Editing a nanobody against a Nostocales leucine-rich repeat protein

The target is a leucine-rich repeat domain-containing protein from Nostocales.

Target sequence, possibly a single domain: MTEAELLQVIEKAARDGVTKLDLRFNQLSSLPAEIGQLTNLKILRLRGNPLPIPPEILDRPKPGDVKKILNFYFLLQ

Starting nanobody, numbered sequentially along the chain: QVQLQESGGGLVQAGESLRLSCAASGGAISSYLMGWFRQAPGKEREFVASIFAGDDFTYAMDFVKGRFTISRDNSKNTLYLQMNSLKPEDTAVYYCAALHELSNEDPIRFKTYWGQGTQVTVSS

In silico complex, binder last:
């Protein structure tokens, strides 16, 4: 998935007010700050992407914890 | 906005310990994702360890795991880094960081606040 395609997915998800977003195995090397527009999001799946996010953050204490995952990712940026 | 000030750096021998402190003002550190970063001369700043808001979940990079421990004291509004078994390669300026999650409805903006740094020098 390209950066432009990911931005389109995020824009649609924001318009649709989605609560779950599955981006697993999409060859994503970065996340755009626009992902913060997904204010209704409760579950974000990112496993299987070359992101600097360890499994402990992605899956513990619960899988897909949006706040924990995004805060960690953007702290590193 | 939160302000961060590191202290506790200095010159030590390899194998010794140091404890770094990061005093915060203008915001409660319990509400932030807190972290330590370091920057050696001629290198990019690198992440060391973090402690999460709420549940005190911690994460440390493998190159310091078992040697460094991040912690906080909310009553003193202070973040700590206990550094044991120090090596010359740990020589760097150490920075405290706080990520404020601007969790409003739209847009969410991620903002990181940085301290000024404290020098740690480990001689062989």
């Amino acid at each position: 998935m390209t950066e432009a395609e990911l931005l389109q997915v995020i824009e649609k998800a924001a318009r649709d007010g989605v609560t779950k977003l599955d981006l697993r195995f999409n060859q994503l090397s970065s996340l755009p700050a626009e992902i913060g527009q997904l204010t209704n999001l409760k579950i974000l799946r990112l496993r299987g992407n070359p992101l600097p996010i360890p499994p402990e953050i992605l899956d513990r204490p619960k899988p897909g914890d949006v706040k924990k995952i995004l805060n960690f990712y953007f702290l590193l940026q | 906005q939160v302000q961060l000030q590191e202290s506790g750096g200095g010159l030590v021998q390899a194998g010794e310990s140091l404890r770094l402190s990061c005093a915060a003002s203008g915001g409660a550190i319990s509400s932030y994702l807190m972290g330590w970063f370091r920057q050696a001369p001629g290198k990019e700043r690198e992440f060391v360890a973090s402690i999460f808001a709420g549940d005190d979940f911690t994460y440390a990079m493998d190159f310091v795991k078992g040697r460094f421990t991040i912690s906080r004291d909310n009553s003193k509004n202070t973040l700590y880094l206990q550094m044991n078994s120090l090596k010359p390669e740990d020589t760097a300026v150490y920075y405290c960081a706080a990520l404020h999650e601007l969790s409003n409805e739209d847009p969410i903006r991620f903002k990181t606040y940085w301290g000024q740094g404290t020098q740690v020098t480990v001689s062989s």

Nothing here is measured: structures and outcomes alike are computed predictions.

1. Once Leu33Gln, Phe52Tyr, Asp55Ala and Glu105Arg enter the starting nanobody, our first baseline, the predicted interaction weakens sharply. Leu33 in CDR1 originally rests on target Asn71 and Leu75, and Phe52 in CDR2 on target Ile57, Lys68 and Phe72. The variant cannot be placed reliably. Added polarity may spoil this packing, but no single edit can be blamed.

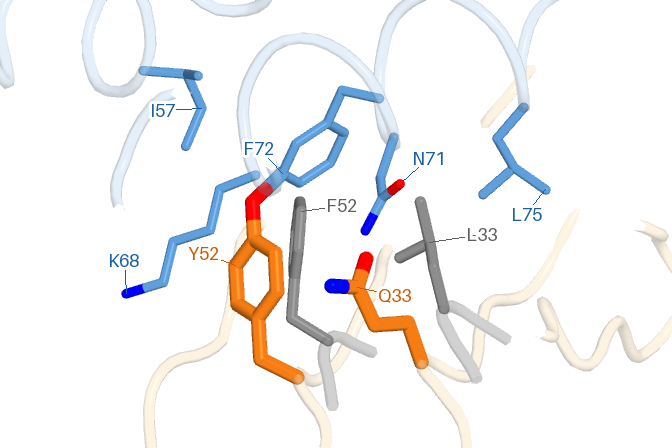
Phe52Tyr and Leu33Gln, old side chains gray and new ones orange, with target Ile57, Lys68, Asn71, Phe72 and Leu75 in blue. Only one of the repeated predictions is pictured each time, with dashes for its possible hydrogen bonds; the description keeps to bonds found in a majority of the models.

2. Consider Leu33Glu, which is predicted to worsen binding greatly. No dependable complex emerges, plausibly because a carboxylate is costly to bury where leucine covers target Leu75.

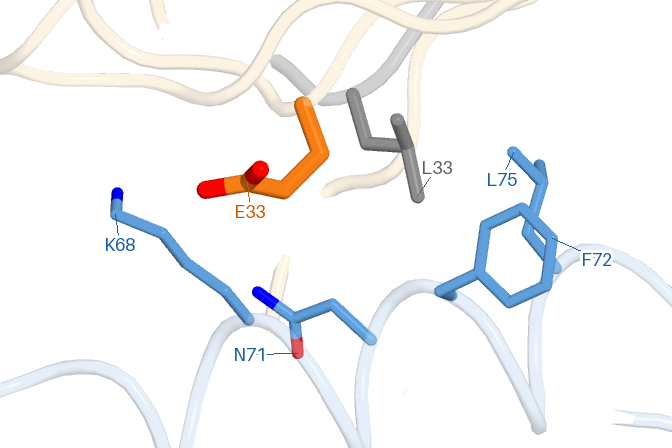
Leu33Glu with target Lys68, Asn71, Phe72 and Leu75.

3. Predicted affinity for the Leu33Phe variant goes down. The ring keeps leucine's contacts with target Asn71 and Leu75 and adds Phe72, so contacts alone don't explain the loss. A rigid aromatic may simply fit less comfortably.

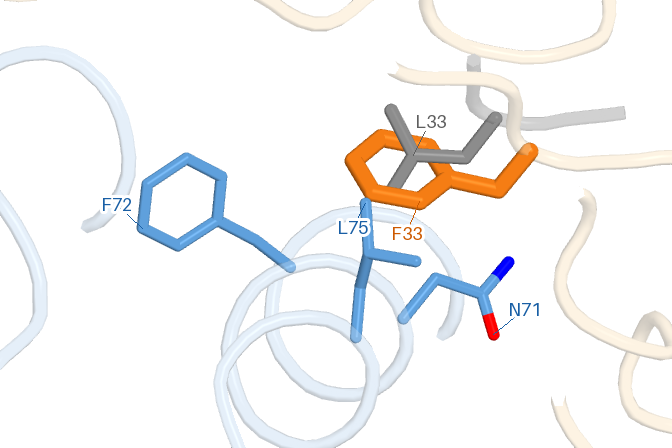
Leu33Phe with target Asn71, Phe72 and Leu75.

4. With Asp106Glu in place, modelled binding is stronger than for the baseline. The CDR3 aspartate has no consistent partner, whereas glutamate lies against target Thr39. The charge is unchanged, so the extra reach probably helps. This variant becomes the baseline.

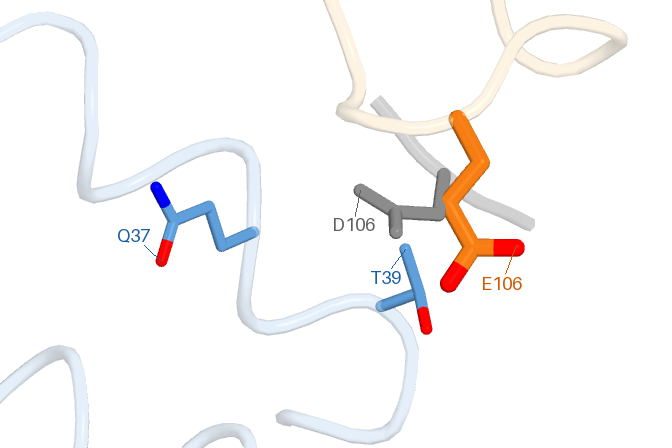
Asp106Glu with target Gln37 and Thr39.

5. For Asp55Asn, the computed change in binding is a large decrease. In this baseline, Asp55 in CDR2 forms a salt bridge with target Lys68. Asparagine is similar in size but neutral, and the variant finds no convincing position, suggesting that the charge matters.

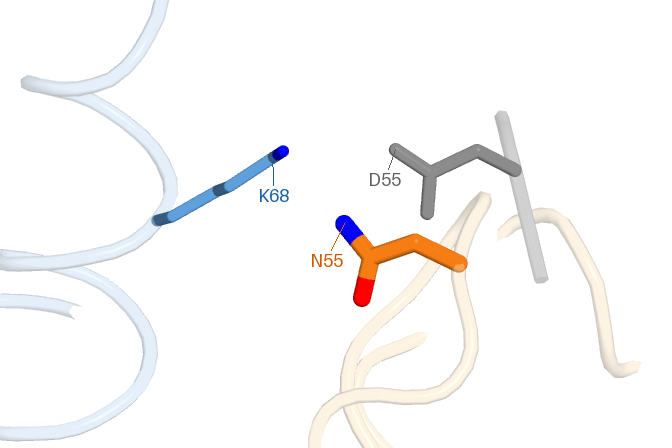
Asp55Asn with target Lys68.

6. Once Phe110Trp is introduced, the predicted interaction strengthens. The CDR3 phenylalanine meets target Leu70, Asn71 and Phe74. Tryptophan keeps these, extends to Ile35 and Gly36 on another target helix, and hydrogen-bonds to Asn71. Its broader ring and NH donor seem to suit this partly polar patch, and the edit is carried forward.

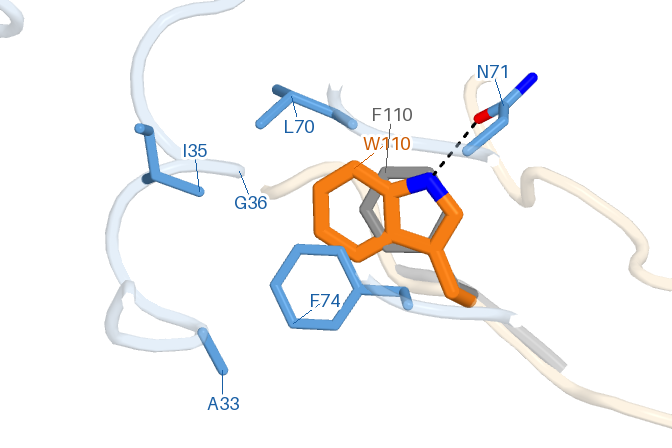
Phe110Trp with target Ile35, Gly36, Leu70, Asn71 and Phe74.

7. Consider Ser50Trp, Asp55Pro, Phe57Met and Leu99Arg, which together are expected to worsen binding severely. The binding mode becomes uncertain. Baseline Leu99 in CDR3 sits against target Asn71, Phe74 and Leu75, a mostly hydrophobic spot likely to resist arginine, though the other edits could also be responsible.

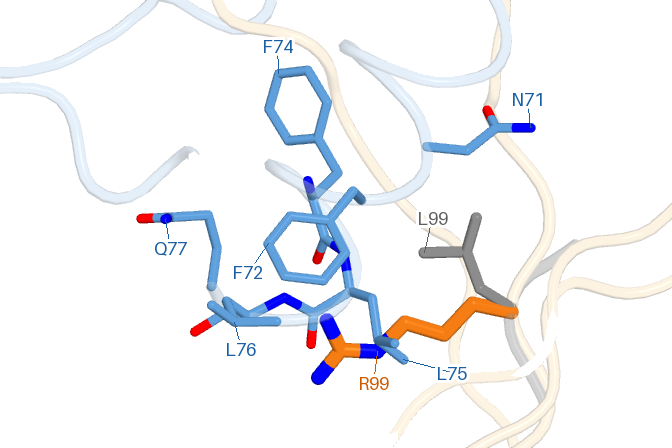
Leu99Arg, overlaid on the baseline pose, with target Asn71, Phe74 and Leu75.

8. Predicted affinity for the Leu99Phe variant drops steeply. The ring still meets target Asn71, Phe74 and Leu75, but binder Tyr59 loses target Glu56 and Ile57, and binder Glu106 loses target Thr39. Although binder Trp110 gains target Ala33, the added bulk appears to shift the wider interface unfavorably.

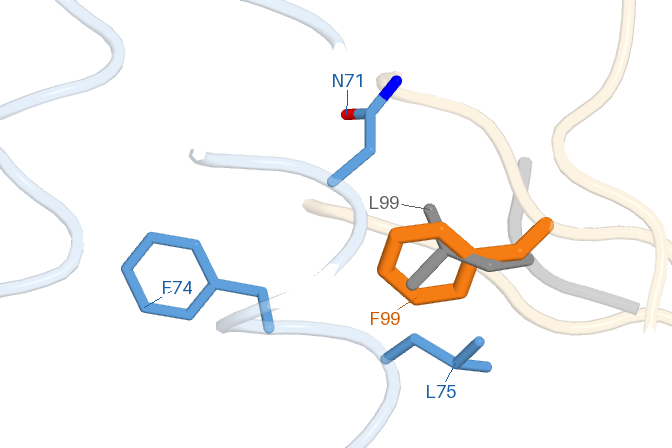
Leu99Phe with target Asn71, Phe74 and Leu75.

9. With Leu33Arg in place, computed binding is far weaker than for the baseline. No trustworthy arrangement replaces leucine's packing against target Asn71 and Leu75. Both charge signs now fare badly here, which points to a need for a nonpolar side chain.

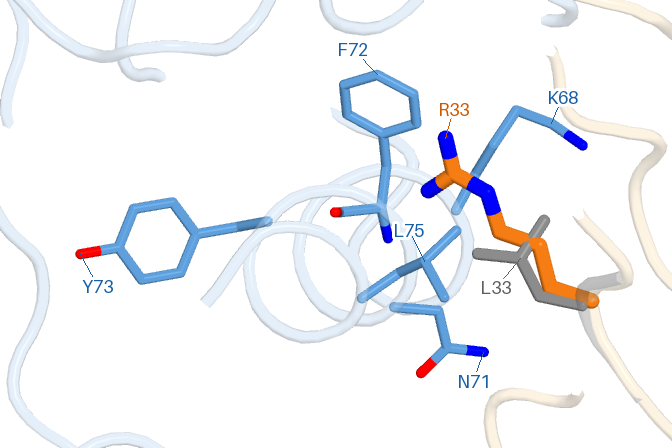
Leu33Arg, overlaid on the baseline pose, with target Asn71, Phe72 and Leu75.

10. For Ser50Arg, the predicted effect is a large loss of binding. The binder's small serine only grazes target Phe72 and Leu75, and the variant has no well-defined placement. There is probably little room for a long, charged residue beside these hydrophobic groups.

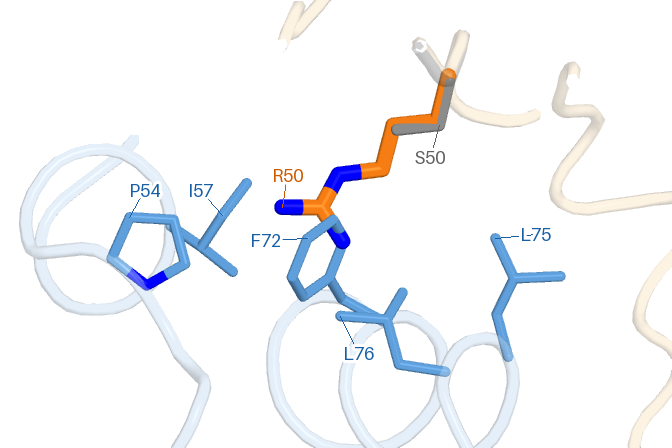
Ser50Arg, overlaid on the baseline pose, with target Ile57, Phe72 and Leu75.

11. Once Leu33Met, Phe57Glu, Ser103Arg and Pro107Arg are introduced, the modelled interaction strengthens. Flexible, nonpolar Met33 keeps leucine's partners and adds target Phe72. In CDR2, position 57 trades packing against target Glu56 for salt bridges with target Arg60 and Lys68. In CDR3, Arg103 hydrogen-bonds to the backbone of target Thr39, where serine has no regular partner, while Arg107 turns proline's packing against target Gly36 and Gln37 into glancing contact. Binder Phe37 also gains target Leu76, and binder Glu106 loosens from target Thr39. The salt bridges are an appealing explanation, but no edit is isolated. All four join the baseline.

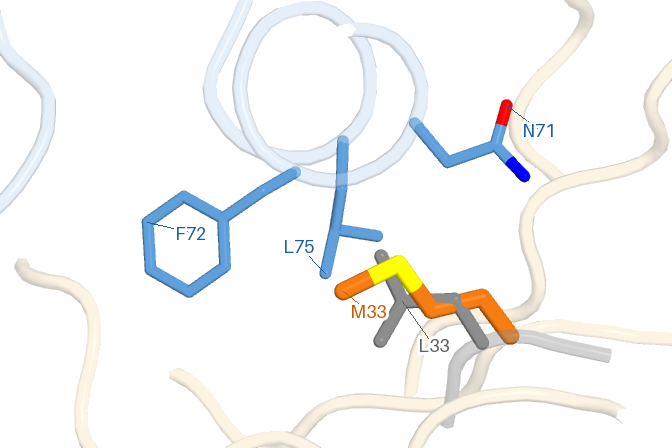
Leu33Met with target Asn71, Phe72 and Leu75.

12. Consider Arg107Tyr, which is predicted to leave binding about the same. Both side chains merely skim target Gly36, Gln37 and Thr39, suggesting a tolerant edge position. Contacts shift elsewhere, including loss of binder Glu101's hydrogen bond to target Asn71, with little net effect. The baseline keeps Arg107.

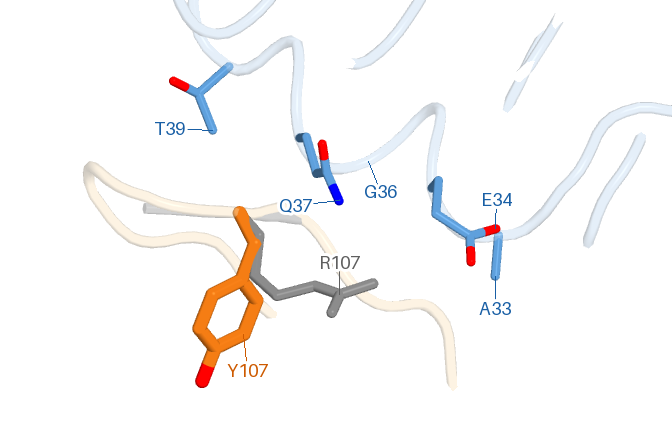
Arg107Tyr with target Gly36, Gln37 and Thr39.

13. Predicted affinity for the variant combining Phe52Tyr, Leu99Tyr, Glu101Lys and Asn104Ser falls sharply. Its position on the target is unresolved. Baseline Glu101 in CDR3 forms a salt bridge with target Lys67, so lysine could bring repulsion, while the tyrosines add hydroxyls to largely hydrophobic contacts. This variant cannot separate those effects.

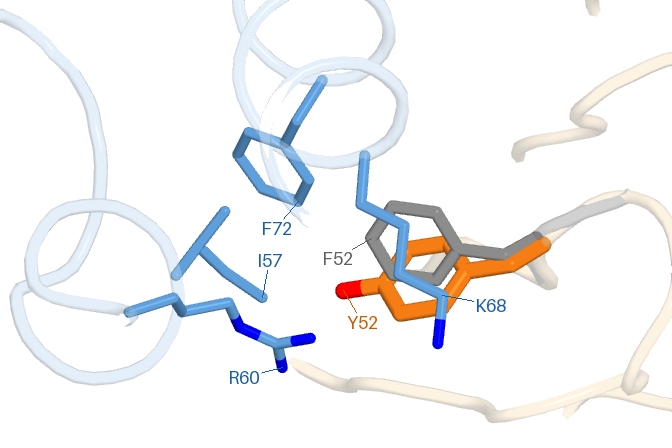
Phe52Tyr, overlaid on the baseline pose, with target Ile57, Arg60, Lys68 and Phe72.

14. With Tyr59His in place, expected binding is about the same as for the baseline. Histidine preserves this CDR2 position's packing against target Pro54, Glu56, Ile57 and Phe72 and adds a hydrogen bond to Glu56. That bond may only repay the cost of displacing water. Tyr59 stays.

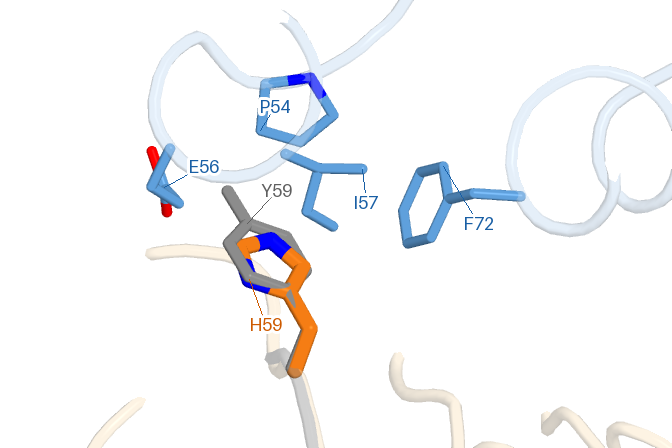
Tyr59His with target Pro54, Glu56, Ile57 and Phe72.

15. For Asn104Asp, the computed change in binding is essentially none. Either CDR3 residue just brushes target Thr39, so the new charge has no evident partner. Binder Phe37 loses target Leu76 without apparent cost, and the baseline retains Asn104.

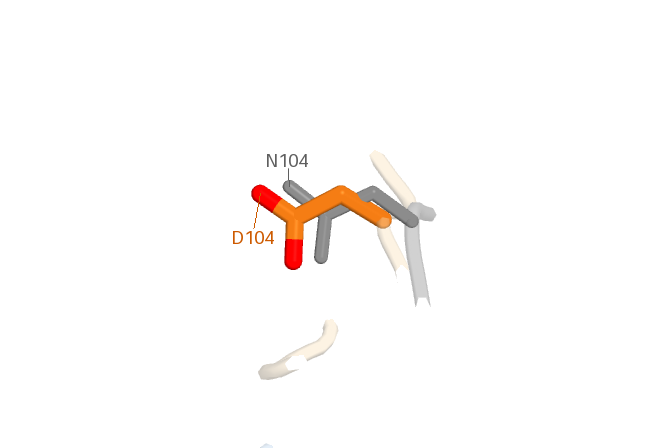
Asn104Asp, with no target residue near enough to draw.

16. Once Leu99Tyr is introduced alone, the predicted interaction weakens greatly. Tyrosine retains target Asn71 and Leu75 but loses Phe74. Binder Glu101 also gives up its bonds to target Lys67 and Asn71, and a new backbone hydrogen bond between binder Glu105 and target Thr39 evidently cannot compensate. As with phenylalanine, the ring seems too bulky.

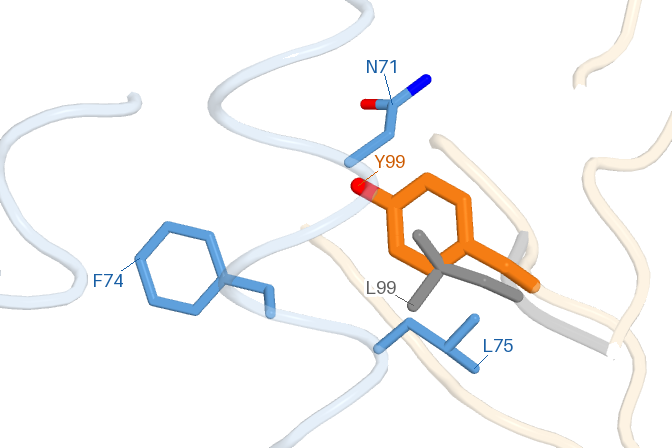
Leu99Tyr with target Asn71, Phe74 and Leu75.

17. Consider Gly35Lys, which is expected to make binding much worse. The CDR1 glycine scarcely reaches target Leu75. Lysine presses against it, but binder Phe37 loses that same leucine and binder Phe52 loses target Ile57. Glycine probably leaves space that lets its neighbors pack.

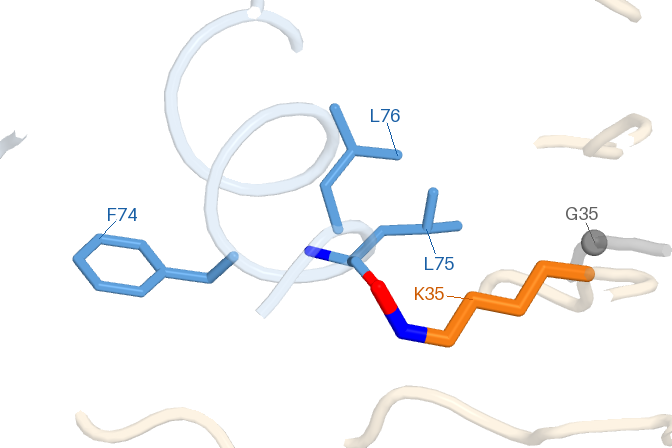
Gly35Lys with target Phe74, Leu75 and Leu76.

18. Predicted affinity for the variant with Met34Leu, Tyr59Leu, Glu106Asp and Trp110Met goes far down. Of tryptophan's target partners, Met110 keeps only Phe74, and Leu59 no longer reaches target Pro54 or Glu56. The faint contacts at binder positions 34 and 106 dwindle, and CDR3 loses hydrogen bonds to the backbone of target Gly36 and Thr39. Removing the rings is a plausible cause, though neither replacement is tested alone.

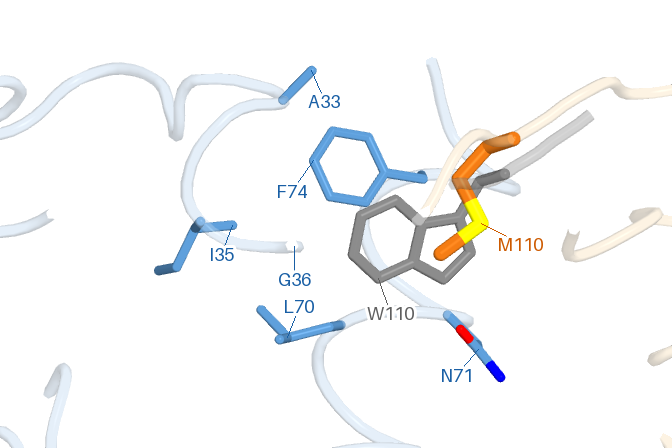
Trp110Met with target Ile35, Gly36, Leu70, Asn71 and Phe74.

The best design overall is variant 11, carrying Leu33Met, Phe57Glu, Ser103Arg, Asp106Glu, Pro107Arg and Phe110Trp. It is predicted to bind far better than the start, with a confidently modelled interface.

Final sequence: QVQLQESGGGLVQAGESLRLSCAASGGAISSYMMGWFRQAPGKEREFVASIFAGDDETYAMDFVKGRFTISRDNSKNTLYLQMNSLKPEDTAVYYCAALHELRNEERIRWKTYWGQGTQVTVSS

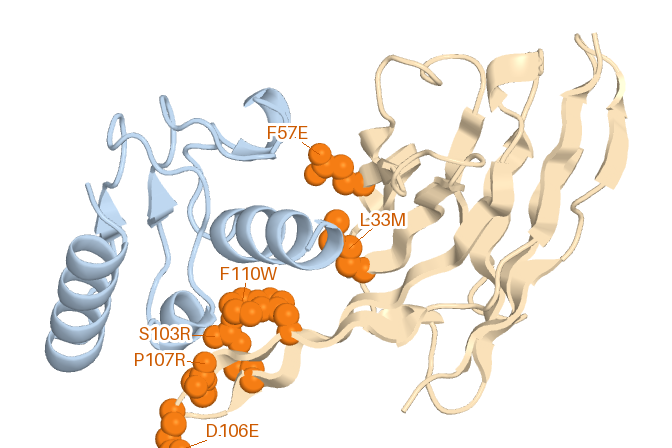
The final complex, target pale blue and binder pale orange, with side chains that differ from the start as orange spheres.

The predictions favor a binder that fits hydrophobic side chains closely around the target's helical stretch from Leu70 to Leu76. On the binder, that means leucine or methionine at 33, leucine at 99, tryptophan at 110 and a ring such as tyrosine or histidine at 59, supported by Phe52 and framework Phe37 and Phe47.

Around that core, the favored design pairs acidic binder residues 55, 57 and 101 with the target's basic Arg60, Lys67 and Lys68, and binder Lys65 with target Glu56. Binder Arg103 and Ile108 hydrogen-bond to the target backbone at Thr39 and Gly36, and glutamate is preferred to aspartate at binder position 106.

The predictions argue against charge or phenylalanine at binder position 33, aromatic rings at 99, long basic side chains at the small positions 35 and 50, and neutralizing Asp55.